Engineer: Which surface of the target does this nanobody cover?

Analyst: It covers a strand near the C-terminus, the neighbouring loops and one face of a helix. The target is an Asp23/Gls24 family envelope stress response protein from Bacillota. All structures and binding effects here are computed, not measured.

Engineer: These are the sequences, numbered consecutively along each chain rather than by an antibody scheme.

Target: MAKEFIQLPSRDSLGTINLNRSVFSTIATNVIDETENVQLFEGSKPFKGGVQTRIEDNQLWLTVPVRIQYNTNVTDICASLQNQIFESISYMTDYKPESIEIEVVGFLF

Starting nanobody: EVQLVESGGGVVQPGRSLRLSCAASGFTISDYYMHWVRQAPGKGLEWIGNISPEGDAEYNPSLKSLVTISRDDSTNTLYLQMNSLRAEDTAIYYCARLTLVYNRGNSFYWGKGTLVTVSS

Folding the sequences together gives this model.
Amino acid sequence: MAKEFIQLPSRDSLGTINLNRSVFSTIATNVIDETENVQLFEGSKPFKGGVQTRIEDNQLWLTVPVRIQYNTNVTDICASLQNQIFESISYMTDYKPESIEIEVVGFLF
Amino acid sequence: EVQLVESGGGVVQPGRSLRLSCAASGFTISDYYMHWVRQAPGKGLEWIGNISPEGDAEYNPSLKSLVTISRDDSTNTLYLQMNSLRAEDTAIYYCARLTLVYNRGNSFYWGKGTLVTVSS
Repeated sequence: MAKEFIQLPSRDSLGTINLNRSVFSTIATNVIDETENVQLFEGSKPFKGGVQTRIEDNQLWLTVPVRIQYNTNVTDICASLQNQIFESISYMTDYKPESIEIEVVGFLF
Repeated sequence: EVQLVESGGGVVQPGRSLRLSCAASGFTISDYYMHWVRQAPGKGLEWIGNISPEGDAEYNPSLKSLVTISRDDSTNTLYLQMNSLRAEDTAIYYCARLTLVYNRGNSFYWGKGTLVTVSS
């Protein structure tokens, strides 16, 4: 069953903090926008771009479709991007995503 | 185990057409962007194009009029149709899944390649 948020305990132990899926897709989009030689693939989705999120059992799965600059080291760029997205989400939300997939959908010429 | 096996290469005359196949196992090809890439002797890798999970293909602008990528989901097989072959199309042709999964060693999956030689 797909969910709209990740739940975290509050510091005062009186409730939970709910992080909407859009928090995670926005952080990932910002990382990509700041990365040289990479462009987020927007697909047919309007507004916030093509970062896909799935939340099951309070675990977050991201799929990030990108175009990579032709004649660059695609493996290194994708590994670095994956780590930067993981670190940014971890730092900004105190939540560690279950999976971040980088999907190369094409190249920039 | 993910495997990609290309076939259909060989010696062909200039001006002819050729269809290459890529048999996939260990995953469902319609779940991923699948790519064709080639490497001519002494040259770097050249991206030919892809096919999306929805079945829409995209091509390297320099090759767009010469190639067609398609997929048969019932046989889990990717195809590359090449027309009006020229000597410069001589290369090893690879299919690839270019999806990098977190904590999976940060590697893509490539086929073994199939050699196409265009020669009179």

Each variant is compared with the parent, the best design up to that point. What does Y102M do?

Analyst: Tyr102, in the binder's CDR3, only grazes the target's Gln82, Glu98 and Ile100. With methionine, computed binding goes up, and this variant becomes the parent. Met102 rests against target Gln82, Phe86 and Ile100, probably because a flexible hydrophobic chain fits between helix and strand more easily than a rigid ring.

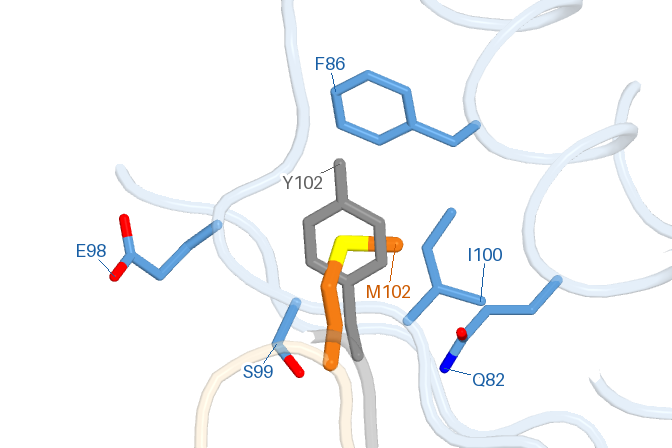
Y102M, with the old side chain in gray, the new one in orange, and target Gln82, Phe86 and Ile100 in blue. The close-ups each come from a single predicted structure, whose polar contacts are dashed; the text follows the consensus of the predictions, so the two can differ.

Engineer: What about Y33E, in CDR1?

Analyst: Tyr33 lies against the target's Glu103 and Val105. The variant is a far poorer predicted binder and is dropped. No reliable bound arrangement emerges, but a plausible cause is that glutamate removes the ring covering Val105 and brings a negative charge near Glu103.

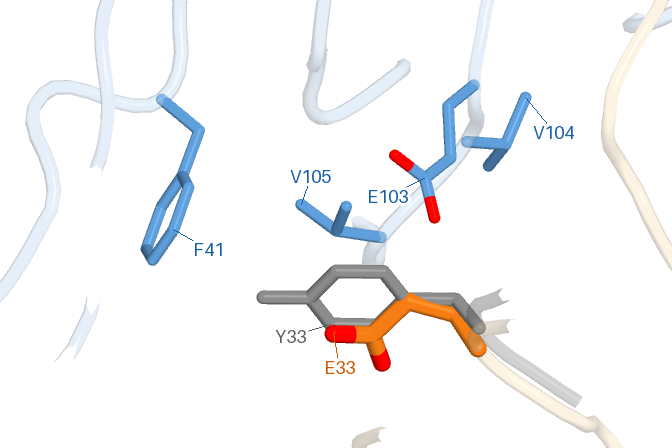
Y33E beside target Phe41, Glu103 and Val105.

Engineer: And D56T together with L98V?

Analyst: Asp56 in CDR2 has no stable contact. Leu98 in CDR3 touches target Val104 and shares a backbone hydrogen bond with it. Computed binding goes down sharply, so the parent stays. Val98 keeps both interactions, but the binder loses packing on target Glu103 and a hydrogen bond to target Gln82. A shorter, beta-branched residue may shift CDR3, though the two mutations' effects cannot be separated.

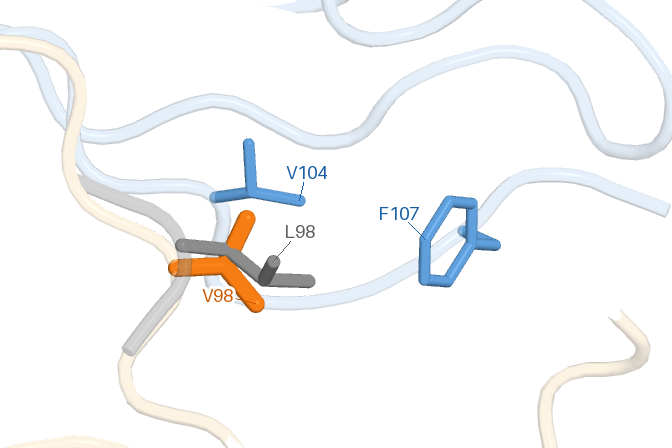
L98V with target Val104 and Phe107.

Engineer: How does H35M fare?

Analyst: His35 in CDR1 hydrogen-bonds to the backbone of target Val104. This is a much poorer predicted binder, and it is set aside. The complex cannot be modelled with confidence. Methionine cannot replace that hydrogen bond, which suggests that the target's backbone needs a polar partner here.

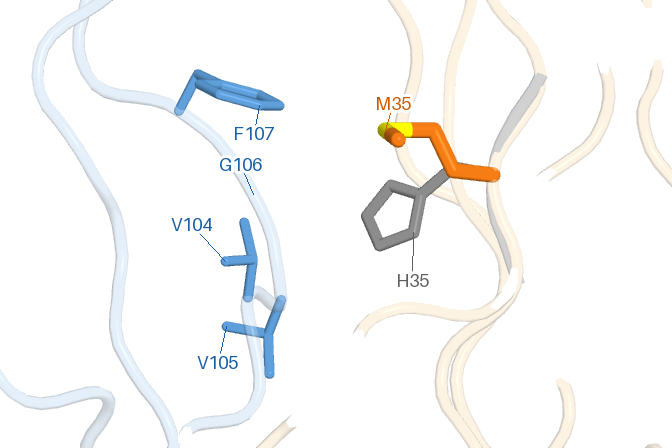
H35M laid onto the parent's pose, near target Val104, Val105, Gly106 and Phe107.

Engineer: What happens with N103T and R104E in CDR3?

Analyst: The binder's Asn103 hydrogen-bonds to the side chain and backbone of target Glu98, while Arg104 has no lasting partner. The pair makes a better predicted binder, and both mutations carry forward. Neither new residue holds the target steadily, though binder Met102 gains contact with target Ser99. The contacts do not explain the gain, and neither mutation can take the credit alone.

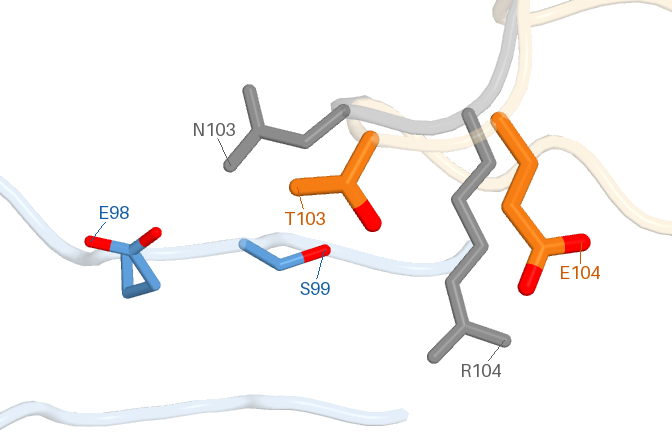
N103T and R104E near target Glu98 and Ser99.

Engineer: And G105P, next along the loop?

Analyst: Gly105 makes no consistent contact with the target. Computed binding goes down, so glycine stays. Proline makes none either, but binder Asn106 loses its hydrogen bond to target Gln82, while binder Leu100 gains contacts with Ala79 and Gln82. Proline's restricted backbone may reshape the loop unfavorably.

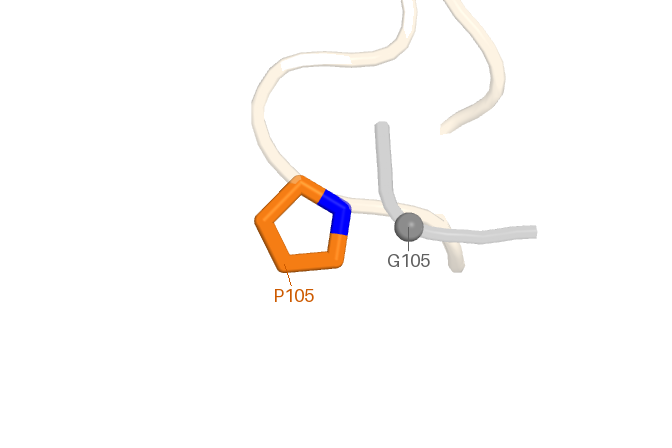
G105P, with no target residue close enough to show.

Engineer: What about M102Y with T103S?

Analyst: In this parent, Met102 touches target Gln82, Ser99 and Ile100, and Thr103 has no regular partner. The result is a poorer predicted binder, and neither mutation is kept. Tyr102 only brushes Ser99, and binder Ser103 finds no stable contact. The earlier Y102M result points to the loss of methionine, although serine may contribute.

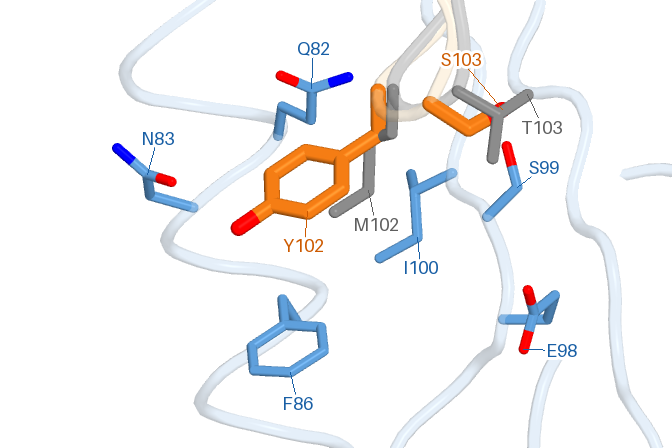
M102Y and T103S with target Gln82, Phe86, Ser99 and Ile100.

Engineer: What does S107D do?

Analyst: Ser107 in CDR3 has no steady hold on the target. Computed binding is essentially unchanged, and the parent stays. Aspartate also finds no partner, which is probably why its charge is tolerated.

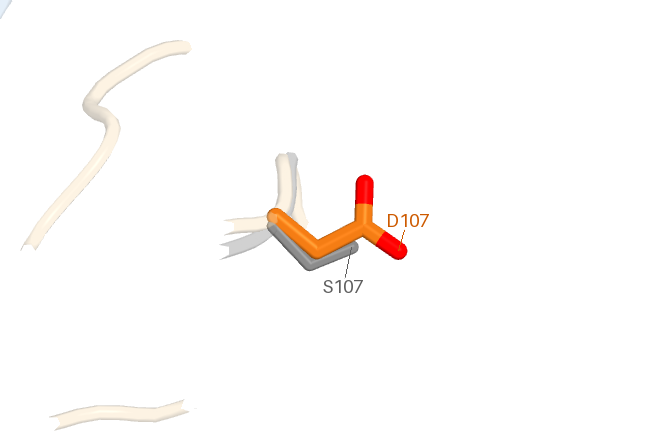
S107D, with no target residue near enough to draw.

Engineer: And its neighbour, N106E?

Analyst: Asn106 hydrogen-bonds to Gln82 on the target's helix. With glutamate, computed binding goes down, so asparagine is retained. Glu106 hardly meets Gln82. It is longer and cannot donate a hydrogen bond, and either difference could spoil the pairing.

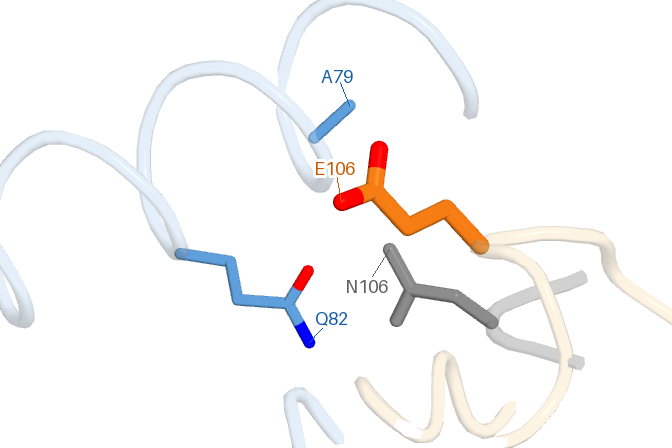
N106E beside target Ala79 and Gln82.

Engineer: Back in CDR1, how does Y33V compare with the parent?

Analyst: The tyrosine covers target Glu103 and Val105. Valine gives a poorer predicted binder and is not kept. It still touches both residues, so the likely difference is that a small side chain covers less of them than a broad ring does.

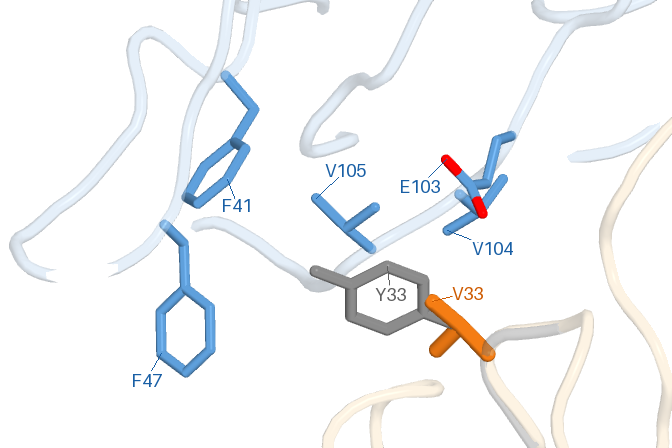
Y33V with target Phe41, Phe47, Glu103 and Val105.

Engineer: What about L98M in CDR3?

Analyst: Leu98 has its backbone hydrogen bond and side-chain contact with target Val104. This variant is a better predicted binder and becomes the parent. Met98 keeps both and also reaches target Phe107, suggesting that a longer, unbranched chain suits this hydrophobic spot. Nearby contacts shift too: binder Tyr33 now meets target Phe41 and trades its packing on Glu103 for a backbone hydrogen bond.

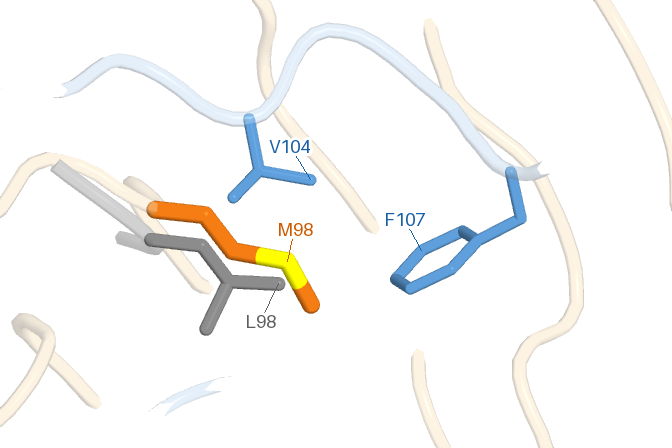
L98M beside target Val104 and Phe107.

Engineer: And Y33H combined with V101N?

Analyst: Tyr33 touches target Phe41 and Val105 and bonds through its backbone to Glu103. Val101 in CDR3 leans on target Glu101. Computed binding stays about level, so the parent is retained. His33 preserves the tyrosine's contacts, while Asn101 only skims the target. Another flat ring seems acceptable at position 33, although the two mutations could be offsetting each other.

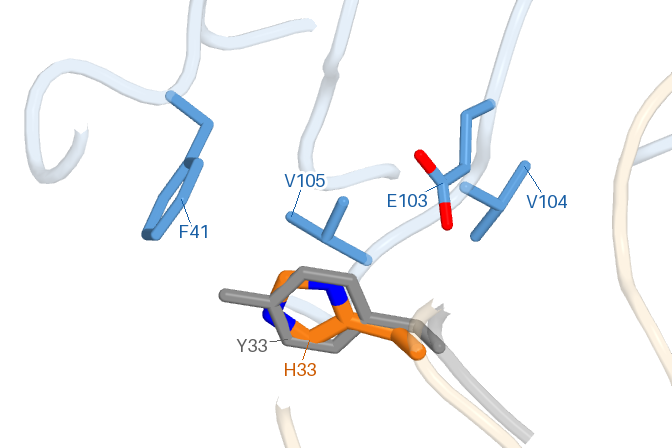
Y33H with target Phe41, Glu103 and Val105.

Engineer: What comes of E54W in CDR2?

Analyst: Glu54 has no persistent target contact. The variant is a comparable predicted binder and is not adopted. Trp54 reaches target Phe47, but binder Tyr33 loses contact with target Phe41, so the gain and the loss may cancel.

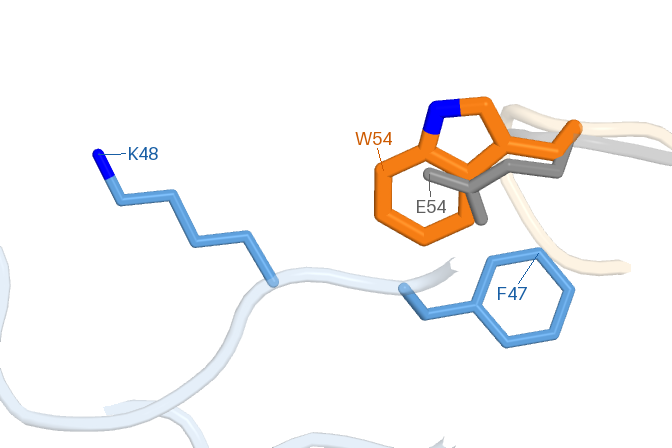
E54W near target Phe47 and Lys48.

Engineer: And N50H, also in CDR2?

Analyst: Asn50 hydrogen-bonds to the backbone of target Val105. Computed binding goes down, and asparagine stays. His50 keeps the bond, but among several shifts, binder Tyr33 loses its Phe41 contact and its backbone bond to Glu103, and binder Thr99 leaves target Glu101. The bulkier ring may push its neighbours out of position.

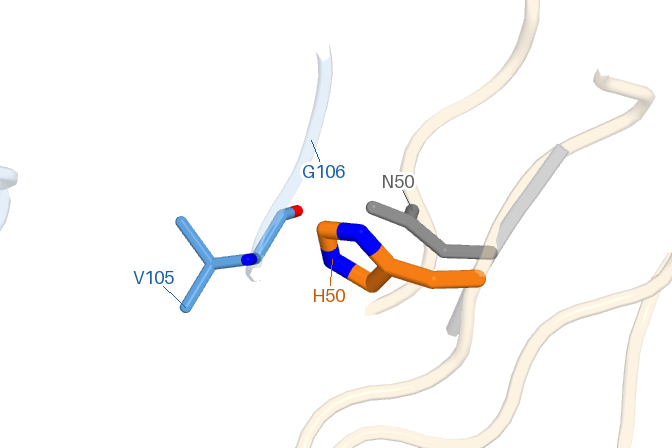
N50H beside target Val105 and Gly106.

Engineer: How does F108I fare?

Analyst: Phe108 in CDR3 sits against target Val74 and Val104. Isoleucine makes a far poorer predicted binder, so the parent stands. Ile108 touches Val74 and Thr75 on the helix but no longer reaches Val104 on the strand. The larger ring may be needed to fill the space between them.

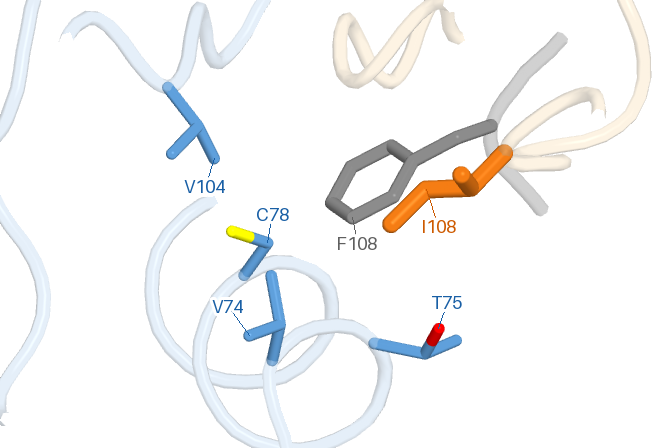
F108I with target Val74, Thr75, Cys78 and Val104.

Engineer: What does M98S do?

Analyst: Met98 contacts target Val104 and Phe107 and pairs with the Val104 backbone. Computed binding goes down steeply, and methionine stays. The variant has no dependable predicted pose. Serine is presumably too small and polar for this hydrophobic site.

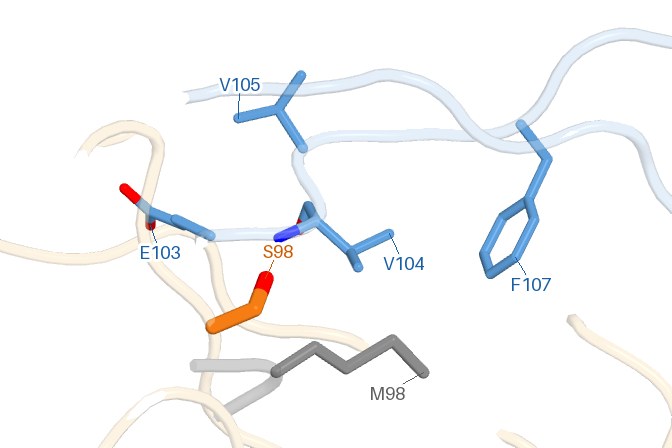
M98S laid onto the parent's pose, near target Glu103, Val104, Val105 and Phe107.

Engineer: And S107G?

Analyst: The binder's Ser107 still has no stable partner. Computed binding hardly moves, and the parent is kept. Glycine has no partner either, and although binder Leu100 and Phe108 gain contacts with the target's helix, no clear benefit follows. As with aspartate, the position appears tolerant.

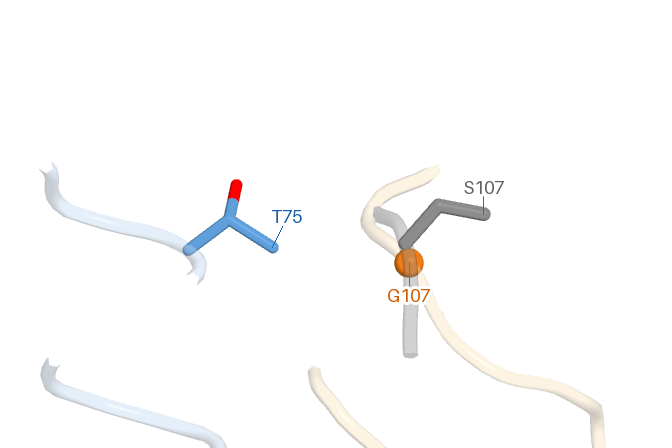
S107G near target Thr75.

Engineer: Which design comes out best overall?

Analyst: The one carrying L98M, Y102M, N103T and R104E. It is a far better predicted binder than the start, and its interface is modelled with confidence.

Its sequence: EVQLVESGGGVVQPGRSLRLSCAASGFTISDYYMHWVRQAPGKGLEWIGNISPEGDAEYNPSLKSLVTISRDDSTNTLYLQMNSLRAEDTAIYYCARMTLVMTEGNSFYWGKGTLVTVSS

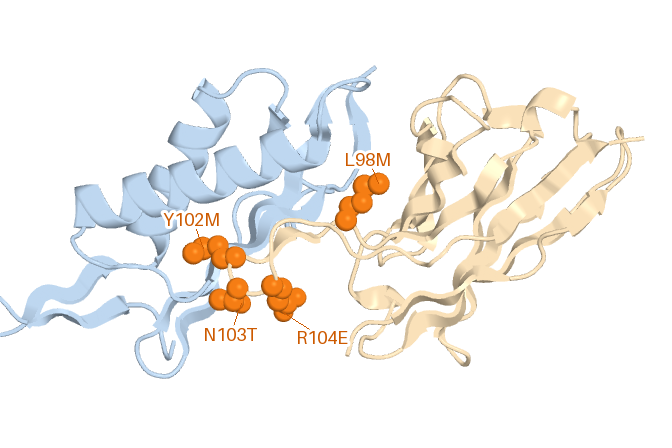
The whole final complex, with the target in pale blue, the binder in pale orange and the side chains that differ from the start as orange spheres.

Engineer: So what does this target want from a binder?

Analyst: The predictions favor a binder that satisfies the backbone along the target's strand and covers the hydrophobic surface beside it. Binder Met98 and Leu100 pair backbone to backbone with target Val104 and Ile102, while the polar side chains of binder His35 and Asn50 bond to the backbone of target Val104 and Val105.

Around those bonds, they favor long, flexible hydrophobic side chains at binder positions 98 and 102, a flat ring at 33, phenylalanine at 108, and asparagine at 106, which can bond to target Gln82. Binder Trp47, Asn60 and Pro61 cover target Phe109, and binder Glu58 forms a salt bridge with target Arg67, though no variant tests these. Binder position 107 accepts both substitutions tried, and Thr103 and Glu104 are supported only as a pair.

In the binder, the predictions argue against a negative charge or a small side chain at 33, methionine at 35, histidine at 50, a small polar residue at 98, tyrosine at 102, proline at 105, glutamate at 106 and isoleucine in place of the ring at 108.